The starting design is a nanobody modelled against an HTH cro/C1-type domain-containing protein from Pseudomonadota, sitting on a mostly helical patch.

Target: MITGSQCRAARALIDFSRERLAISAGVSIETIVHFERKLAKPSEDDVFALQSALETAGAVFISDNGRGIGVRLKFTKSEAKRISILENEGGIVASDRVP

Starting nanobody: QVQLVESGGGVVQTGDSLMLSCTVSGHDFSLGYAGWFRQTPRKQREFVAAIGNFGTATIYGNSVKGRFTVSRDNAKNMVYLRMNSLKPEDTAVYFCAVIEGFSPRIRDAEGVAYWGQGTQVTVSS

Co-folded model of the target and the binder:
Amino acid sequence: MITGSQCRAARALIDFSRERLAISAGVSIETIVHFERKLAKPSEDDVFALQSALETAGAVFISDNGRGIGVRLKFTKSEAKRISILENEGGIVASDRVP
Amino acid sequence: QVQLVESGGGVVQTGDSLMLSCTVSGHDFSLGYAGWFRQTPRKQREFVAAIGNFGTATIYGNSVKGRFTVSRDNAKNMVYLRMNSLKPEDTAVYFCAVIEGFSPRIRDAEGVAYWGQGTQVTVSS
């Protein structure tokens, strides 16, 4: 399951507001705020829905396996066209692909 | 149309492991949540596990957490359930399930879009 920090980082990479994520995942904005600010632990069901919505939007989560945690953008040729509207594509810059 | 076919059920002993498979045909499997429910003769269908559309988000029922692992292979349109440390209480008919859309109500059988026919798992003492 993702952390609140991973949720916040993923939203930045895919250019989602908390409101957009709330609609996509069927989770309240307040739940997202508390999760991201480490104010409360959401239910497992809420975290599952948040993670699934972020992954569908193009986030790829790097699990904590002792080398750190993180987030990158999913990147393919066809997805590059679809991702063109994402303002903060820092993961794409780090993962630049050549034809 | 859409068909879900479970396999891998059978009779095993307490402490054994077993892996169930579910083949999904007739639908773009990569776009949905997938999961497993089980049913005993005297109870409603119980949530067992679910996995997100890209195979990294997982959630488990309390009675199976730490013993069961759900996975999926979208290239093969398959969903798996590995069951370790089986107990007599795990005896049930296991159903593959596909859920369309997003919702935190993953545990509710009423949210399932497609069901398999079920496969029997019997754990002997």

Numbering is sequential along each chain. The nanobody's Tyr33, Ala57, Ile59 and Ile106 surround target Phe48. Its Phe54 and Phe102 lie against target Thr56, while its Lys65 and Arg107 form salt bridges with the target's acidic Glu44/Asp45 pair. All structures and binding effects here are computed estimates, untested by experiment. Each step mutates the baseline, the best design so far.

Y33T, F54G and V112W yield a nanobody predicted to grip the target more firmly than the start. In CDR1, Thr33 keeps target Phe48 but gives up target Ser52. In CDR2, Gly54 trades ring packing for a backbone hydrogen bond to target Glu55, while Trp112 in CDR3 makes no steady contact. Smaller side chains may let the loops seat better, though no single mutation can take the credit. All three carry forward.

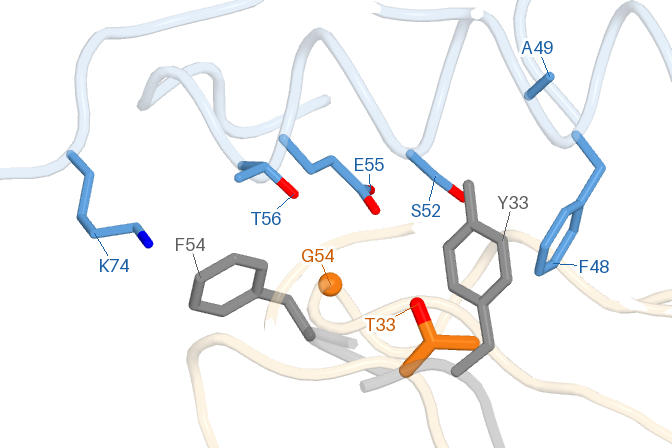
Y33T and F54G near target Phe48, Ser52 and Glu55, with old side chains gray, new ones orange and target residues blue. These views use one predicted model apiece and draw its polar contacts as dashes; a bond that most other predictions lack is treated as absent in the text.

For predicted binding, T58Y, F102Y and R107K are strongly detrimental. Binder Thr58 only grazed the target, Phe102 lay on target Ala25 and Ser52, and Arg107 paired with target Asp45. The variant has no reliable pose, so contacts cannot identify the cause.

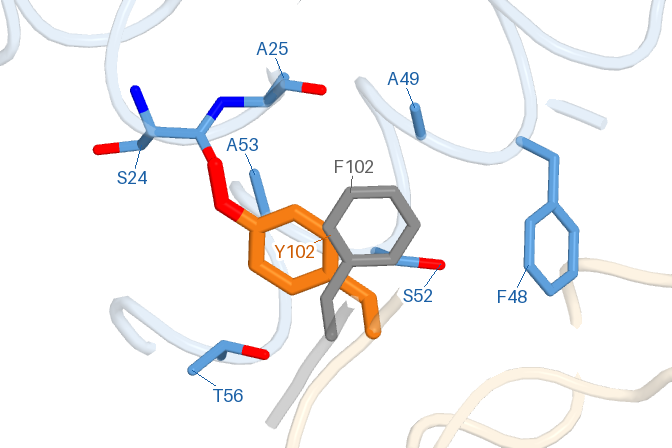
F102Y beside target Ala25 and Ser52.

The A50F, G54S, T56I variant is expected to bind much worse. Isoleucine cannot make the side-chain hydrogen bond from binder Thr56 to target Gln51, and phenylalanine adds bulk near target Phe48. Either could matter, but the placement is too uncertain to say.

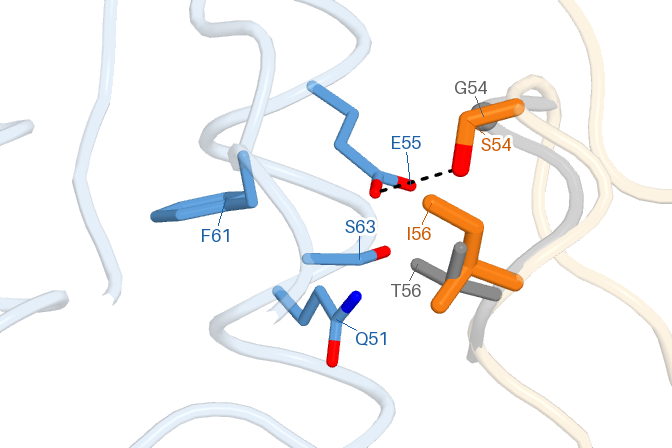
T56I and G54S near target Gln51 and Glu55.

In simulations, the L31Y, A57G, R107K variant is predicted to bind less favorably than the baseline. Lys107 retains the bridge to target Asp45, and Tyr31 stays peripheral. Gly57 loses the methyl group that packed on target Phe48 and Gln51, and binder Thr33 also leaves Phe48. Thinner cover on that ring is a plausible cause.

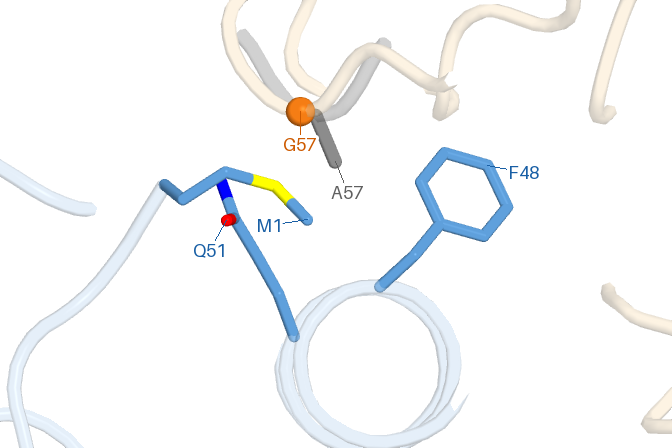
A57G near target Phe48 and Gln51.

Against the baseline, G54N, I59Y and F102Y come out far worse in prediction. Binder Ile59 fitted against target Glu44 and Phe48, where tyrosine may be too large, though no dependable pose emerges to test that.

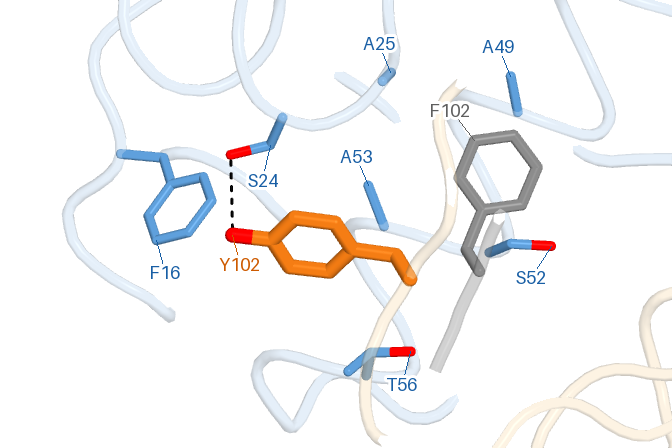
F102Y near target Ala25, Ser52 and Ala53.

N53K, F102A and I106R give a weaker predicted grip. Lys53 only brushes target Glu55, where asparagine packed. Ala102 touches target Ser52 and Ala53 but loses Ala25, and Arg106 puts a charged side chain on target Phe48. Poorer hydrophobic packing may outweigh a new hydrogen bond from binder Thr56 to Glu55.

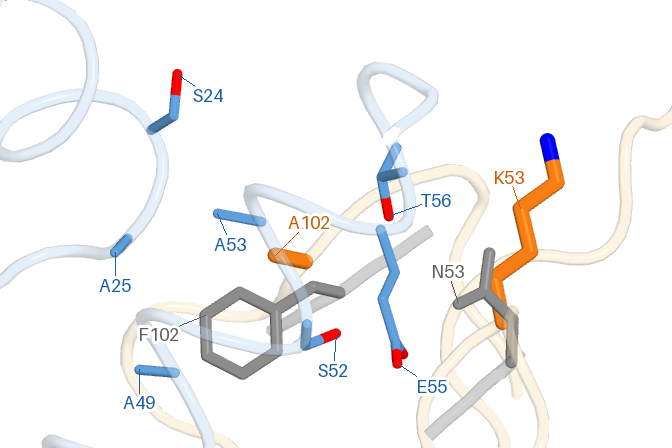
F102A and N53K near target Ala25, Ser52 and Glu55.

As far as modelled binding goes, G52R, G54P and F102Y are very harmful. Binder Gly52 lay close to target Phe48, Ser52 and Glu55, perhaps leaving no room for arginine, and proline constrains the loop at 54. With the pose unresolved, both ideas remain conjecture.

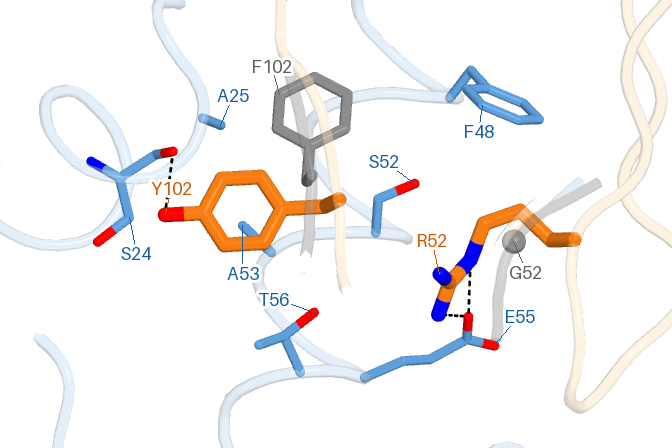
F102Y and G52R near target Phe48, Ser52 and Glu55.

The L31T, N53Y, G54T variant is predicted to bind worse. Tyr53 hydrogen-bonds to the backbone of target Glu55, and binder Thr54 and Thr56 bond to that residue too, while Thr31 loses only glancing contacts. The contacts don't explain the loss, but extra hydrogen bonds evidently guarantee nothing.

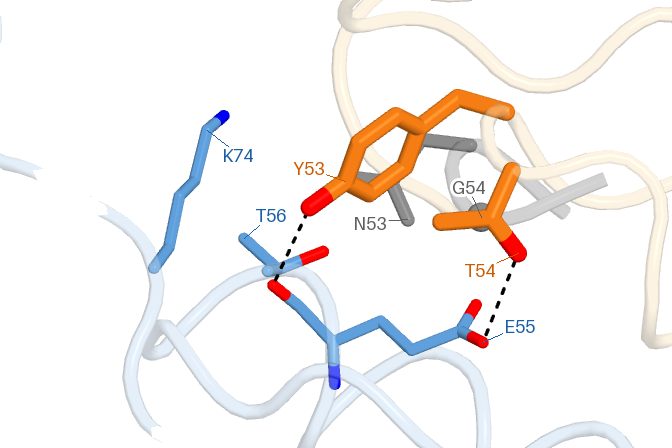
N53Y and G54T beside target Glu55 and Thr56.

Simulated with the target, the G54W, A57K, R107Y variant is expected to bind far less favorably. It enlarges two small CDR2 residues and removes the charge that paired with target Asp45. No convincing complex forms to separate these effects.

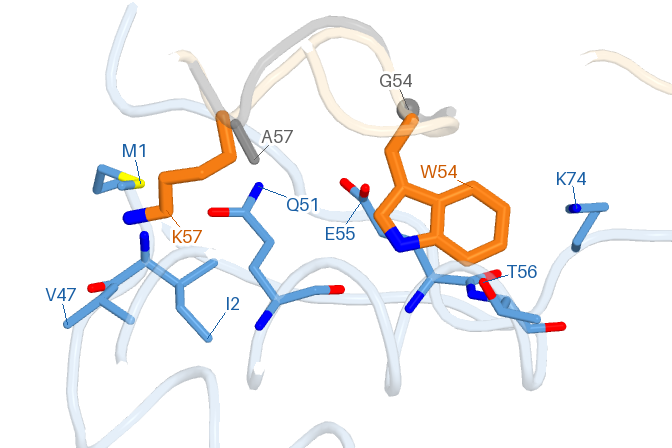
A57K and G54W, laid onto the earlier pose, near target Gln51 and Glu55.

L31D, A50N and G52L fall well below the baseline in predicted binding. All three binder positions touched the target only lightly. Polarity at 50 or bulk at 52 might disturb the fit around target Phe48, but the model offers no trustworthy arrangement.

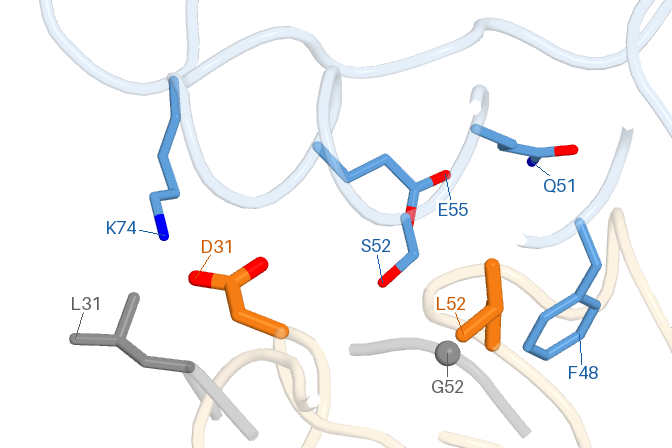
G52L and L31D near target Phe48, Glu55 and Lys74.

T33P, A57S and F102Y yield a nanobody expected to grip about as firmly as the baseline. Pro33 and Ser57 both keep target Phe48 covered, with Ser57 exchanging target Gln51 for Met1. Tyr102 keeps the phenylalanine's contacts and adds target Ala49, so tyrosine alone is unlikely to explain the earlier losses. The baseline stays.

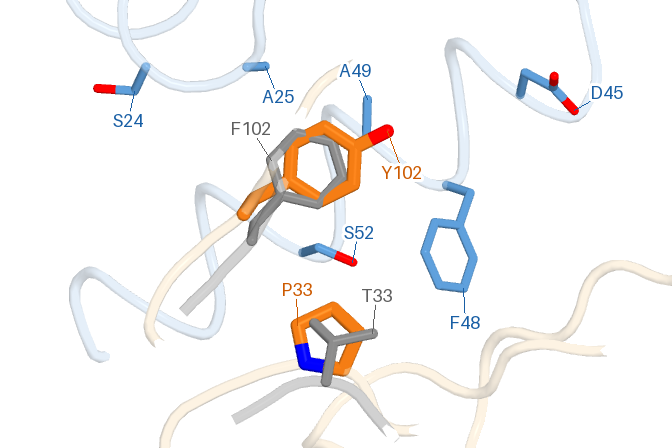
F102Y and T33P near target Ala25, Phe48 and Ser52.

G54K, F102Y and R107A are sharply detrimental to computed binding. Alanine cannot bridge to target Asp45, and lysine takes away glycine's backbone freedom at 54. The variant docks too uncertainly to apportion blame.

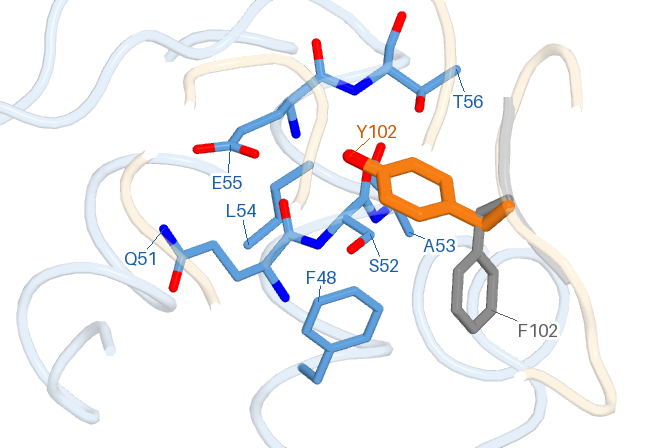
F102Y, laid onto the earlier pose, near target Ser52, Ala53 and Thr56.

The G52A, G54V, R107Y variant is predicted to bind much worse. Both CDR2 glycines near target Glu55 gain side chains, and position 107 loses its charge. Again there is no credible pose to inspect.

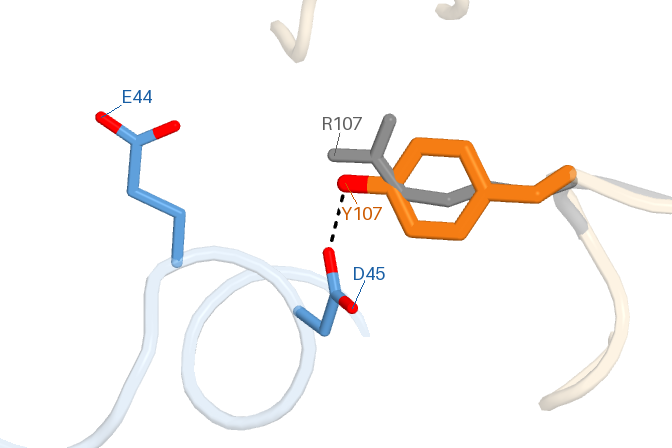
R107Y beside target Glu44 and Asp45.

In simulations, the F102I, A109P, G111I variant is predicted to bind far more favorably than the baseline. Ile102 keeps target Ala25 and Ser52 and adds Ala49 and Ala53; a branched aliphatic chain seems to suit this patch of small residues. Pro109 and Ile111 make no steady contact but may stiffen CDR3, so credit remains unassigned. Binder Ala50 now packs on target Phe48, and Pro104 regains target Gly26. Binder Thr56 switches its hydrogen bond from target Gln51 to Glu55, which Gly54 releases. This becomes the baseline.

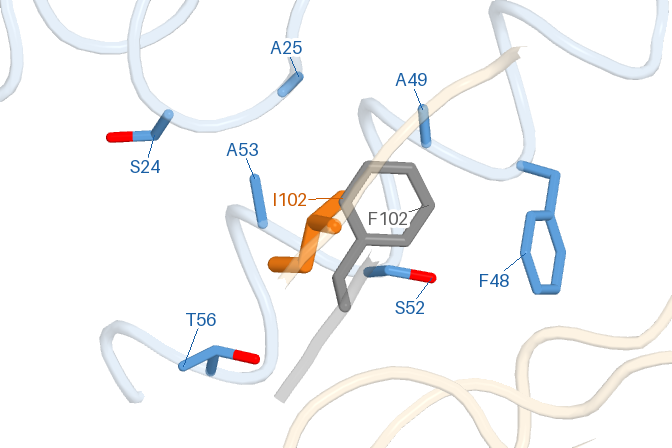
F102I among target Ala25, Ala49, Ser52 and Ala53.

Compared with that design, N53G, T56P and S103P are predicted to do worse. Pro56 packs on target Glu55 without threonine's hydrogen bond, although the backbone of binder Ala57 supplies one. Gly53 and Pro103 make little or no contact. Binder Ala50, Ile102 and Pro104 each lose a contact, suggesting that altered backbones shift both loops.

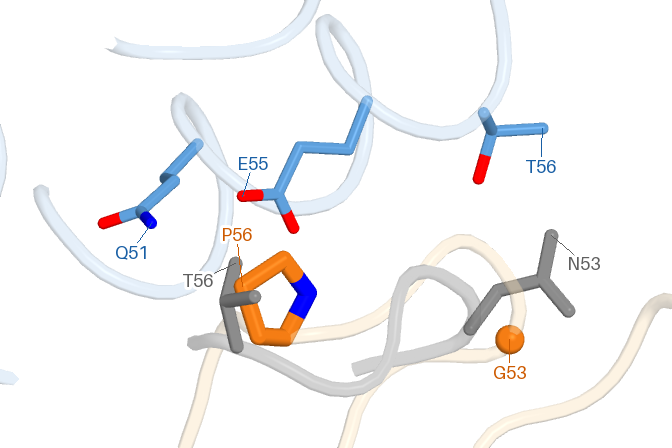
T56P and N53G near target Gln51, Glu55 and Thr56.

F29I, G54D and I106L loosen the predicted grip. Asp54 gains a salt bridge to target Lys74 but sits close to the like-charged Glu55, which may offset it. Leu106 still meets target Phe48, and Ile29 stays off the interface. Binder Ala50 loses Phe48, and Ile102 loses target Ala25.

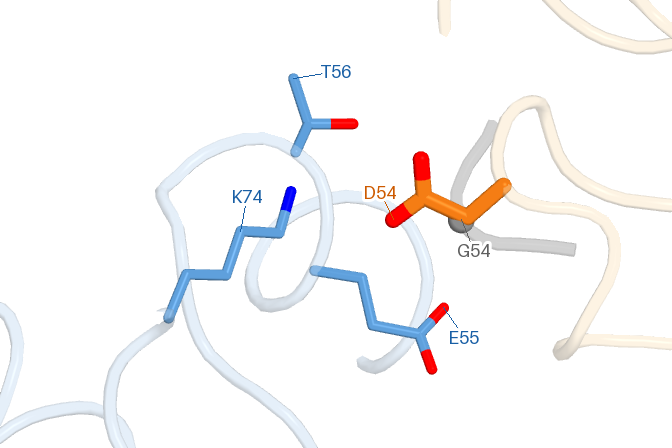
G54D near target Glu55 and Lys74.

For modelled binding, F29W, P104L and R107Y are severely detrimental. Binder Pro104 nestled against target Gly26, Val27 and Ala49, and Arg107 bridged to both Glu44 and Asp45. Two CDR3 anchors change at once, though the variant's uncertain position leaves the cause open.

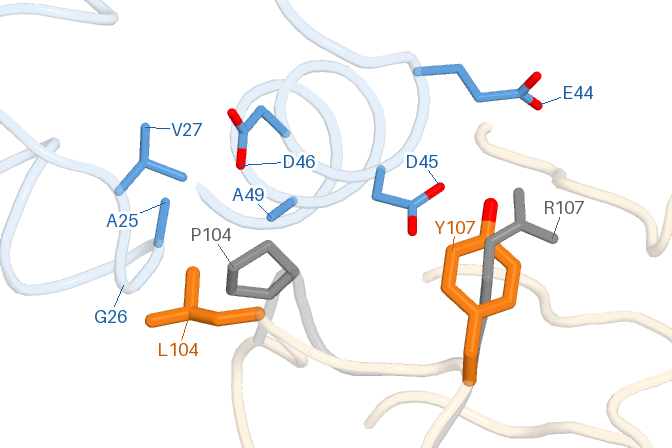
P104L and R107Y, laid onto the earlier pose, near target Gly26, Val27, Glu44 and Asp45.

The A50V, I51S, R107G variant is expected to bind worse. Val50 still packs on target Phe48, and Ser51 skims it as isoleucine did. Gly107 abandons target Glu44 and Asp45, the likeliest cost, despite restored hydrogen bonds from binder Gly54 and Thr56 to target Glu55 and Gln51.

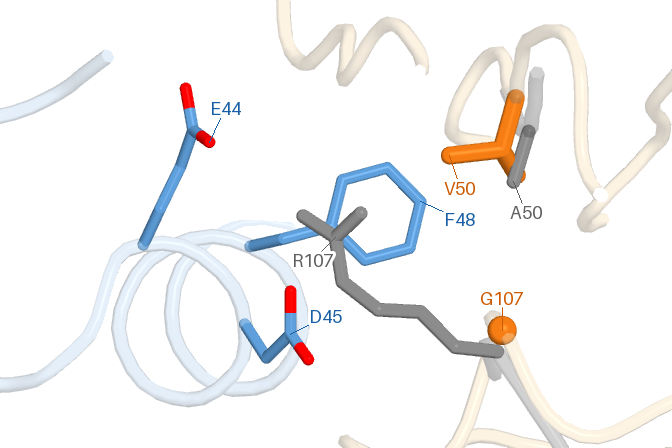
R107G and A50V near target Glu44, Asp45 and Phe48.

The best design overall carries Y33T, F54G, F102I, A109P, G111I and V112W. It is predicted to bind far better than the start, with moderate confidence in its interface.

Final nanobody: QVQLVESGGGVVQTGDSLMLSCTVSGHDFSLGTAGWFRQTPRKQREFVAAIGNGGTATIYGNSVKGRFTVSRDNAKNMVYLRMNSLKPEDTAVYFCAVIEGISPRIRDPEIWAYWGQGTQVTVSS

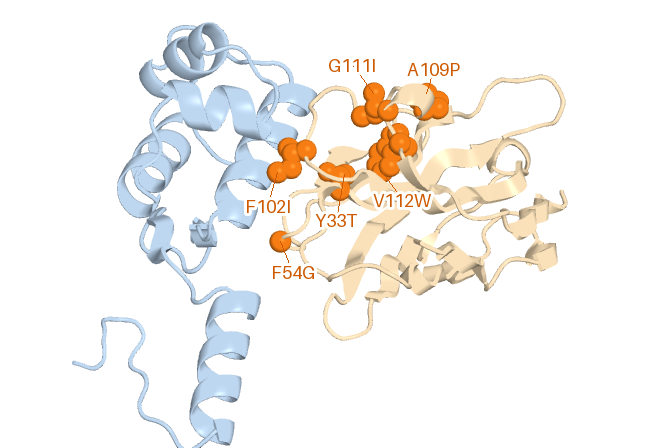
The final complex, with the target pale blue, the nanobody pale orange and side chains that differ from the start as orange spheres.

The predictions favor enclosing target Phe48 with small residues at binder positions 33, 50 and 57 and isoleucines at 59 and 106. In CDR3, they favor isoleucine at 102 on the target's alanine-rich patch and proline at 104 against target Gly26 and Val27. Pro109, Ile111 and Trp112 accompany the gains without steady target contact. Target Glu44 and Asp45 appear to want positive partners, supplied by binder Lys65 and Arg107, while binder Thr56 offers a hydroxyl to target Glu55.

Because mutations always came in threes, the cautions are inferences. The predictions argue against replacing the binder's Gly52, Gly54 or Arg107, uncovering or crowding target Phe48, and chasing polar contacts around target Glu55 at the expense of packing.